Side-chain replacements in a minibinder against a DUF1653 domain-containing protein

The target, a DUF1653 domain-containing protein: MLELKNNLGISERKLKYPCIYKHFKGKYYATMGLSKAIDDIENICEIYGKENLIQNRNKYKLVIRHTEREEDIYVYRDLDGNFYHKKEEDTNDLVLYKTLYDDTGIFARPLDMFLEKVDTDKYVNSIQEYRFEEVYK

The starting design, a minibinder of 71 residues: MSANIVLIKALVTDKDGKEYNIHALLDLDTGELQVAIPKDGPPIPVIVNGDSAEVGDYKIKVSKEPEFKLN

A model of the two together, with the target as the first chain:
Amino acid sequence: MLELKNNLGISERKLKYPCIYKHFKGKYYATMGLSKAIDDIENICEIYGKENLIQNRNKYKLVIRHTEREEDIYVYRDLDGNFYHKKEEDTNDLVLYKTLYDDTGIFARPLDMFLEKVDTDKYVNSIQEYRFEEVYK
Amino acid sequence: MSANIVLIKALVTDKDGKEYNIHALLDLDTGELQVAIPKDGPPIPVIVNGDSAEVGDYKIKVSKEPEFKLN
């Protein structure tokens, strides 16, 4: 007998980037990448040279709004396009994303919170299962 | 999904000539741009001709350099 697999609790979603996601409240965002928490930001600075990072800060050092702390943090981008942040800002991987409607504001949200389901006890009218859902596969 | 998709900055000009920047996903293989115009609407696909596209009364000019590119 072939058994149907139980899909309960199997939400092992993977973040896609760049990708358009719809927030369950109706706005659309583009994911930019995943920032990794590291202890060793100075190693990134040594690779690029500290002066080079300062002179090109809008390319390599980003000021990003952390959604849960409600404050800005620094996120660093290496030459290969990978993102990093200091563990003291957050020990979690952070999803970097922004609105599609203007060029203002980049946000950082803990990965698990970005991928979580809508709290249906709080938002009983939500038609969306997840707080962020991919729009185009 | 194409691996040649990038997030780019684009300049939008409305019917009154007012300009503002947005971000959009561009498929570099097809020239298809996913844009969210007007504000709060879902993104819609348009084809870029050269560096330009039109959506209704809006004119869109894309940057030649992607802001973020995945390998």
């Amino acid at each position: 007998m072939l058994e149907l697999k139980n899909n309960l609790g199997i939400s092992e979603r993977k973040l896609k980037y760049p990708c358009i996601y719809k927030h369950f409240k109706g706005k659309y965002y583009a994911t930019m990448g995943l920032s990794k928490a590291i202890d060793d930001i100075e190693n990134i600075c040594e690779i690029y040279g500290k002066e080079n990072l300062i002179q090109n800060r809008n390319k390599y050092k980003l000021v990003i709004r952390h959604t849960e702390r409600e404050e800005d943090i620094y996120v660093y981008r290496d030459l290969d396009g990978n993102f990093y942040h200091k563990k003291e800002e957050d020990t979690n991987d952070l999803v970097l994303y922004k609105t599609l409607y203007d060029d203002t504001g980049i946000f950082a949200r803990p990965l698990d919170m970005f991928l979580e389901k809508v709290d249906t006890d709080k938002y009983v009218n939500s038609i969306q299962e997840y707080r962020f859902e991919e729009v185009y596969k | 999904m194409s691996a040649n998709i990038v997030l780019i900055k684009a300049l939008v000009t409305d019917k009154d000539g007012k300009e503002y920047n947005i971000h959009a996903l561009l498929d570099l293989d097809t020239g298809e741009l996913q844009v969210a115009i007007p504000k709060d609407g879902p993104p819609i696909p348009v084809i870029v001709n050269g560096d330009s596209a039109e959506v209704g009364d809006y004119k869109i000019k894309v940057s030649k350099e992607p802001e973020f590119k995945l390998n």

The site on the target combines strands and loops. It offers nonpolar surface at P18, I20, A30, M32 and L100, aromatic rings at Y28, F83, Y101 and Y136, and charges at R77, K98, D102 and D103. The starting binder meets it with several strands and a loop that includes its own P42 and P43.

All structures here are computed, and each outcome reflects how a predicted interface scores, with nothing measured in the lab. Every step applies one or two replacements to the best design so far and is compared with that design.

1. A36N+L70F improves the modelled interface, and both replacements are carried forward. In a loop at the binder's end, L70 has no consistent partner, whereas F70 rests against target P18 and M32, a nonpolar pair well suited to an aromatic ring. In another loop, N36 keeps the alanine's contact with target L100 but loses Y101. Binder H23 also gains a backbone hydrogen bond to target L100, while binder N21 gives one up with D103. The new ring is a plausible cause, although this step cannot separate the two replacements.

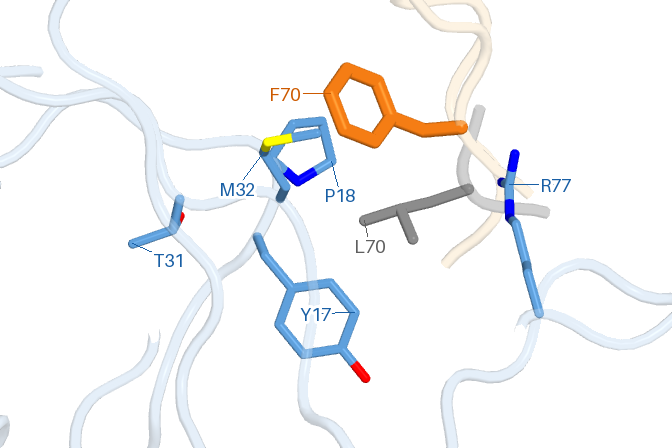
L70F beside target P18, M32 and R77, with the old side chain in gray, the new one in orange and target residues in blue. In every panel, a dashed line is a polar contact in that particular model; some don't hold up in repeat predictions, and the text doesn't count them.

2. With I22R, the design comes out ahead in the prediction and becomes the best so far. The isoleucine, on strand 2, only grazes target L100, while the arginine lies against target Y101. Its long chain and flat, charged tip suit an aromatic neighbor, and the acidic D102 and D103 in the same target loop may welcome the positive charge. The gain comes despite the loss of a salt bridge between binder K9 and target D103.

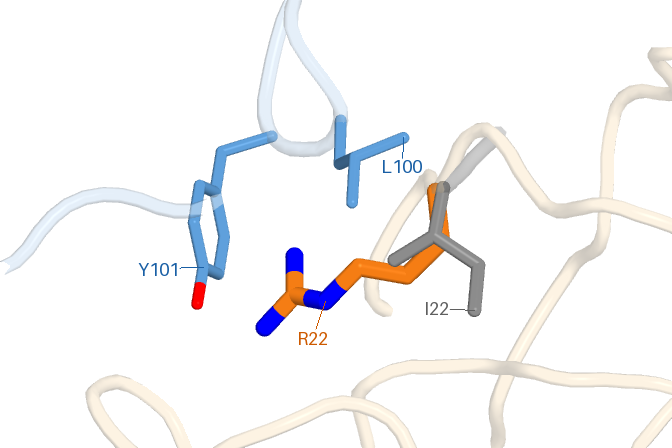
I22R with target L100 and Y101.

3. F68M leaves the score about level, so F68 stays. From strand 7, either side chain reaches target M32, R77 and F83. A flexible methionine seems able to cover this patch about as well as a ring.

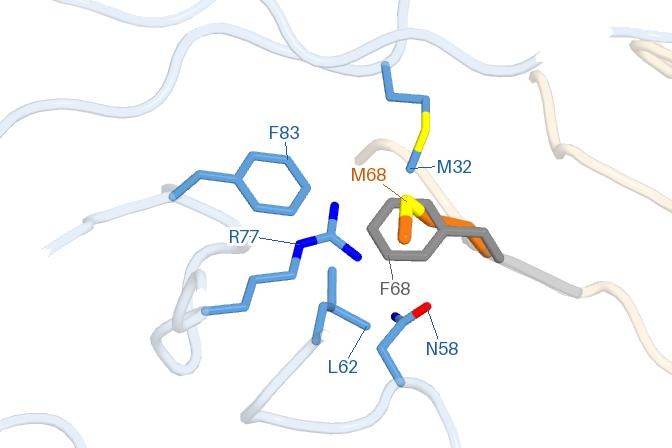
F68M among target M32, L62, R77 and F83.

4. H23W+F68Y is inferior by the score and is set aside. On strand 2, tryptophan preserves the histidine's contacts with target K98 and L100, along with its hydrogen bonds to L100, D102 and D103. Y68 stays on target M32 but trades R77 and F83 for L62 and I106. Either that shift or the extra bulk at position 23 could be responsible.

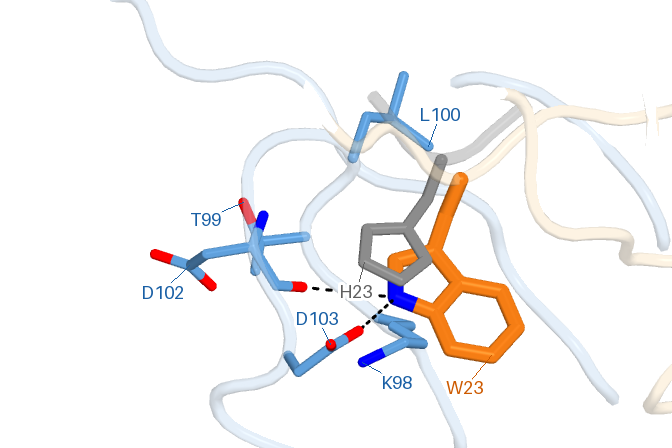
H23W with target K98, L100, D102 and D103.

5. The modelled interface deteriorates with P43E, and the proline is retained. This loop residue nestles against target I20 and Y28 while its backbone forms a hydrogen bond to Y136. Glutamate keeps only a faint contact with Y28. A charged, flexible side chain is probably a poor substitute for a compact ring that both stiffens the loop and covers nonpolar surface.

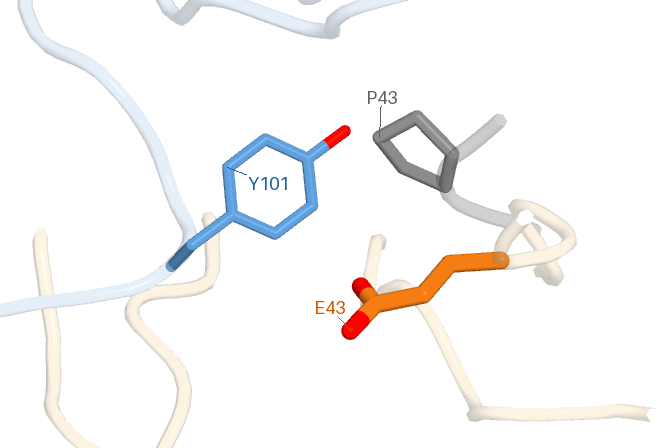
P43E with target Y101, the old binder superimposed on the new pose.

6. H23L+N71E comes out far behind in the prediction and is dropped. Leucine still touches target K98 and L100 and keeps the backbone bond to L100, but its side chain cannot make the histidine's hydrogen bonds to the D102 backbone and to D103. At the binder's last position, E71 loses the asparagine's hydrogen bond to the backbone of target D80. Both replacements remove polar contacts, so both may contribute.

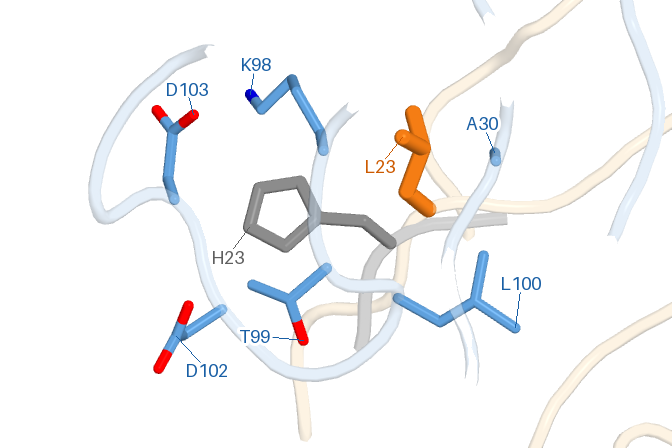
H23L beside target K98, L100, D102 and D103.

7. I44V makes no real difference to the score and is not adopted. Both residues sit on strand 4 and merely brush target Y136, so shortening the side chain changes little at the interface.

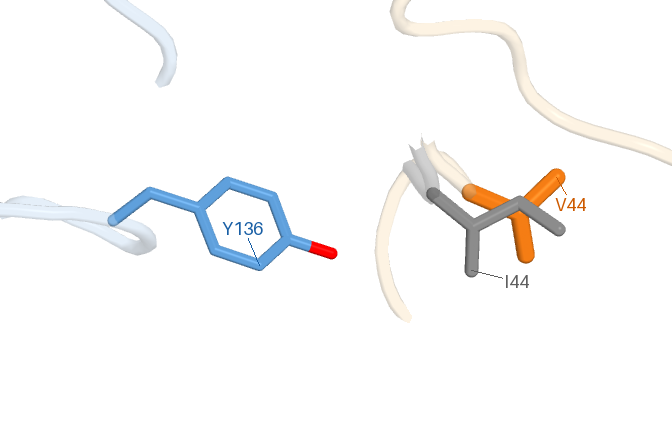
I44V next to target Y136.

8. M1Y+K69R roughly ties in the prediction, leaving the best design so far unchanged. At the binder's first position, tyrosine gives up the methionine's contacts with target K16 and P18, at no evident net cost. Position 69, on strand 7, bonds to target R77 through its backbone, which arginine supplies just as lysine does.

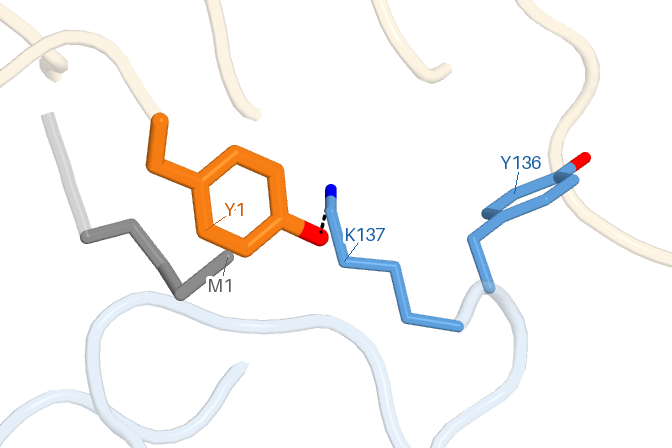
M1Y with target Y136 and K137, the old binder overlaid on the new pose.

9. After E67L, the modelled interface is essentially as good as before, and E67 remains. This strand 7 glutamate lies near the like charge of target D103. Leucine removes the possible repulsion but finds no lasting partner, which suggests that the charge is no great burden.

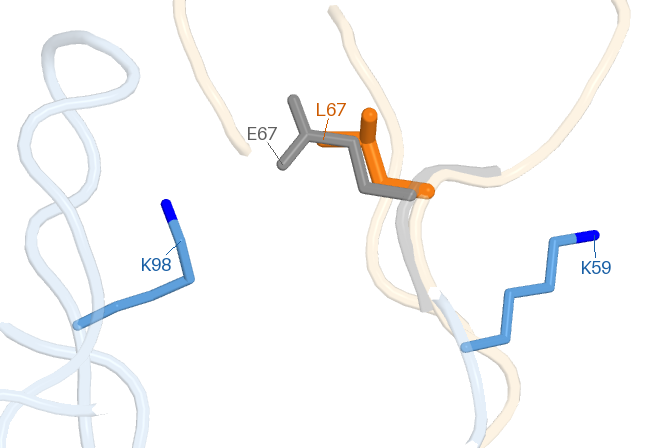
E67L with target K59 and K98.

10. M1F+R22K falls behind in the prediction, and neither replacement is kept. F1 only skims target P18 and I20, where methionine leans on K16 and P18. K22 holds on to target Y101 and adds a hydrogen bond to its backbone, but neighboring binder H23 loses both its packing and its backbone bond with target L100. Lysine may position this strand differently from arginine despite having the same charge, though F1 could share the blame.

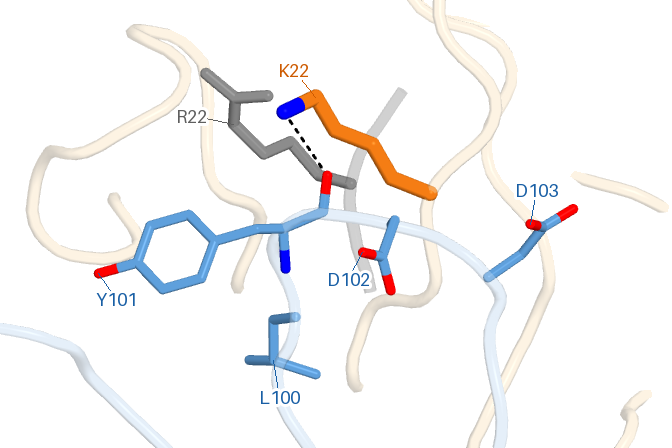
R22K along target L100, Y101, D102 and D103.

11. With H23M+F68Q, the modelled interface deteriorates sharply, and the pair is discarded. Like leucine before it, M23 keeps the packing and the backbone bond to target L100 but loses the hydrogen bonds to D102 and D103. Q68 bonds to the backbone of target M32 and still meets F83, yet no longer covers M32 and R77. Binder P43 also loses its bond to target Y136. A likely reading is a double mismatch, with a nonpolar side chain in a polar spot and the reverse at position 68.

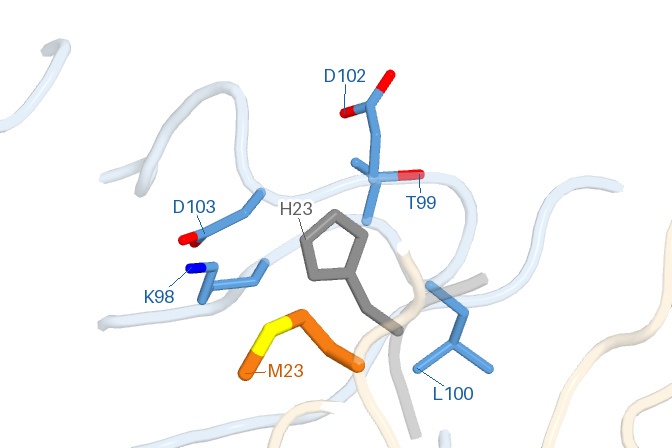
H23M with target K98, L100, D102 and D103.

12. Q34Y is superior by the score and joins the best design so far. On strand 3, glutamine at this stage touches only target I20, while tyrosine spans I20 and Y136. A broad ring lying against both an aliphatic and an aromatic side chain probably buries more surface. Elsewhere, binder M1 picks up target I20, and binder L25 lets go of C19.

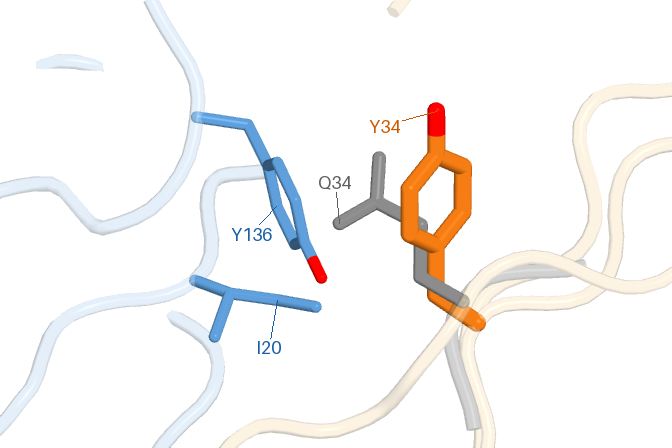
Q34Y with target I20 and Y136.

13. The modelled interface improves with I5T+F68M, so both are carried forward. Neither position changes partners: T5, on strand 1, still meets target P18, and M68 still meets M32 and R77. Along strand 2, binder R22 exchanges a salt bridge with target D102 for a hydrogen bond to the Y101 backbone, and binder H23 leaves K98 and bonds to D103 in place of that residue's backbone. F68M alone is neutral in step 3, which hints at a role for T5, but the surrounding design has changed since. The contacts offer no clear explanation.

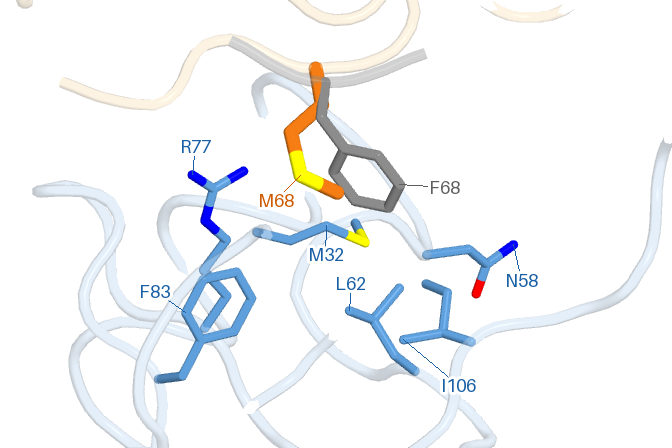
F68M surrounded by target M32, L62, R77, F83 and I106.

14. R22L+I37Y is far inferior by the score and goes no further. Leucine remains against target Y101 but lacks the arginine's hydrogen bond to its backbone. Binder H23 also loses its hold on target L100 and its bond to D103. Loop position 37 has no regular contact with the target in either form, so position 22 is the likelier cause, although Y37 could act through the binder's own shape.

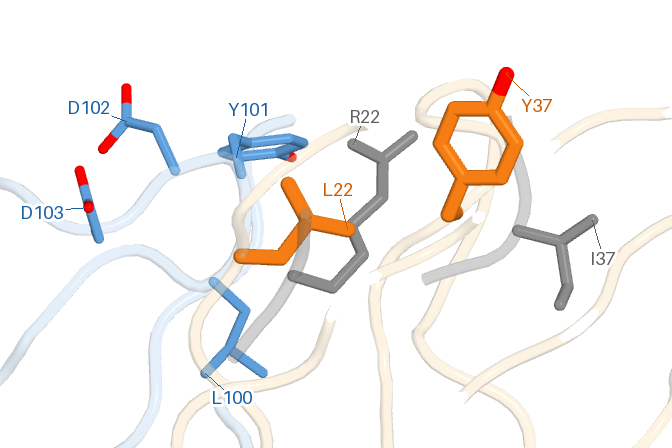
R22L+I37Y with target L100, Y101, D102 and D103.

15. R22M+N36L lands far behind in the prediction, so R22 and N36 stay. L36 adds target Y28 and L100 to the Y101 contact that asparagine makes at this stage. M22, however, loses the hydrogen bond to the Y101 backbone, and binder H23 moves its backbone pairing from target L100 to D102 and drops its bond to D103. The extra nonpolar contact apparently cannot offset this rearrangement, and might help cause it.

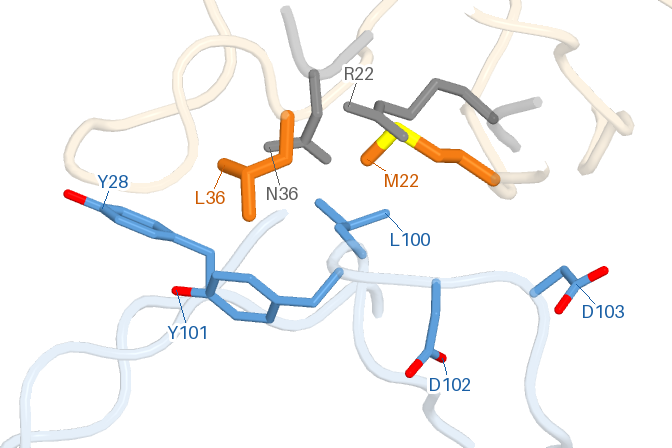
R22M+N36L near target Y28, L100, Y101 and D102.

16. F70E makes the modelled interface deteriorate greatly, and the phenylalanine is kept. Its ring covers target P18 and M32, whereas glutamate settles against nothing on the target. This single replacement supports the idea from step 1 that the patch favors a large nonpolar partner.

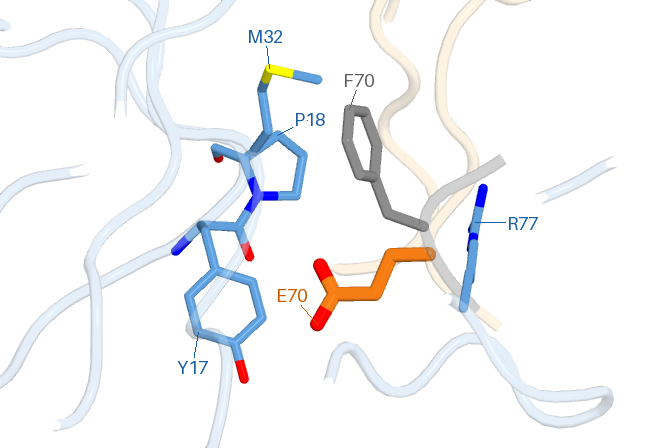
F70E beside target Y17, P18, M32 and R77.

17. Y34V proves much inferior by the score, leaving tyrosine in place. Valine retains target I20 but no longer reaches Y136. Together with the glutamine result, this suggests that position 34 needs to cover both residues, and that nonpolar character alone is not enough.

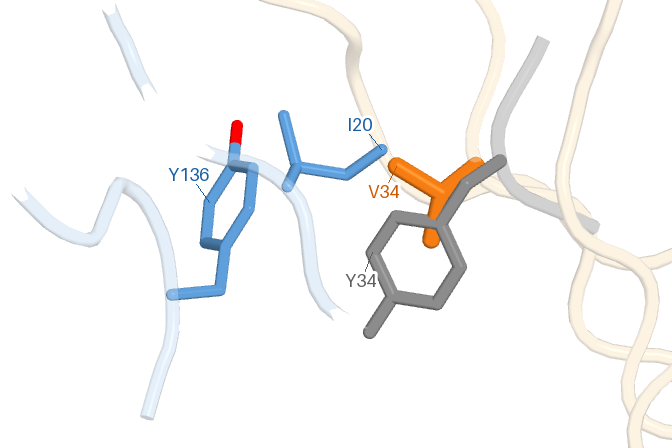
Y34V with target I20 and Y136.

18. L25M comes out a long way behind in the prediction and is not taken up. From strand 2, both side chains touch target P18 and A30, so the contacts do not account for the drop. Perhaps leucine's branched end fits this space more closely than an unbranched methionine does.

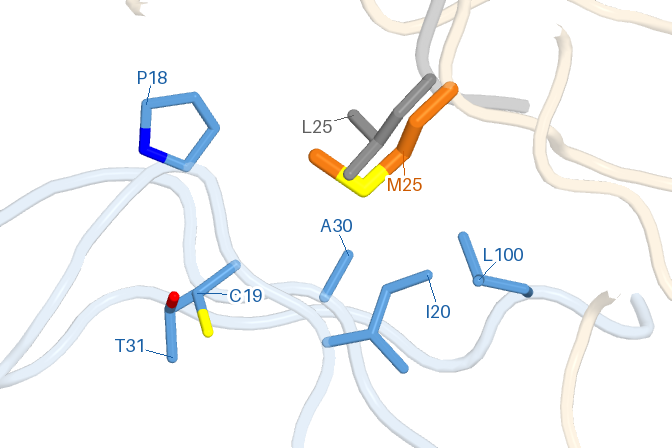
L25M among target P18, C19, I20 and A30.

19. With A24F+L25I, the modelled interface deteriorates severely, and both replacements are rejected. The binder adopts a different pose, in which I25 has lost target P18 and A30, and F24 lacks even the alanine's light contact with L100. A bulky ring at position 24, or branching closer to the backbone at 25, may keep strand 2 from seating as before.

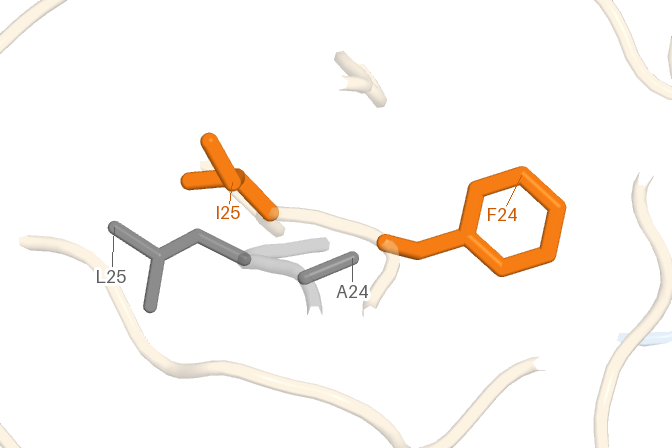
A24F+L25I with the old binder superimposed on the new pose and no target residue near enough to draw.

The best design overall is the one from step 13. It carries I5T+I22R+Q34Y+A36N+F68M+L70F, comes out far ahead of the start in the prediction, and has a confidently modelled interface.

Its sequence: MSANTVLIKALVTDKDGKEYNRHALLDLDTGELYVNIPKDGPPIPVIVNGDSAEVGDYKIKVSKEPEMKFN

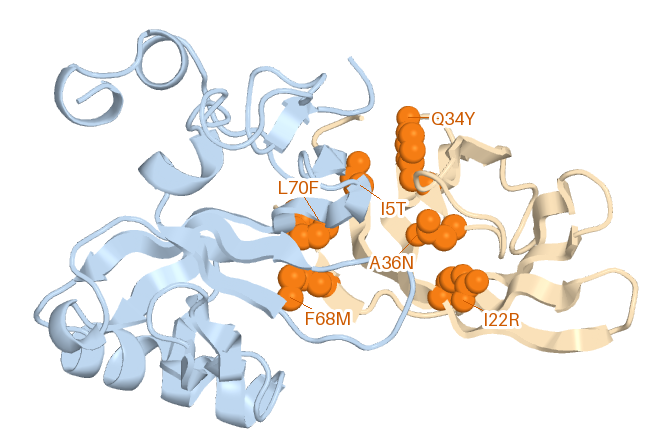
The final complex, with the target in pale blue, the binder in pale orange and side chains that differ from the start as orange spheres.

Against this target, the predictions favor a binder whose strand 2 forms hydrogen bonds with the target loop from L100 to D103. Arginine at binder position 22 lies against Y101 and bonds to its backbone, while histidine at 23 pairs with the L100 backbone and bonds to D103. Every variant that replaces R22 or H23 scores lower, and far lower with leucine or methionine, although each also carries a second replacement.

Around that polar stretch, the predictions favor closely fitting nonpolar and aromatic side chains: leucine at binder position 25 for target P18 and A30, tyrosine at 34 for I20 and Y136, proline at 43 for I20 and Y28, and phenylalanine at 70 for P18 and M32. Position 68 accepts methionine or phenylalanine against target M32 and R77, and positions 44, 67 and 69 appear tolerant of the replacements tried. The changes to avoid, by the score, are glutamate at 43 or 70, a short side chain at 34, and even a conservative exchange of L25.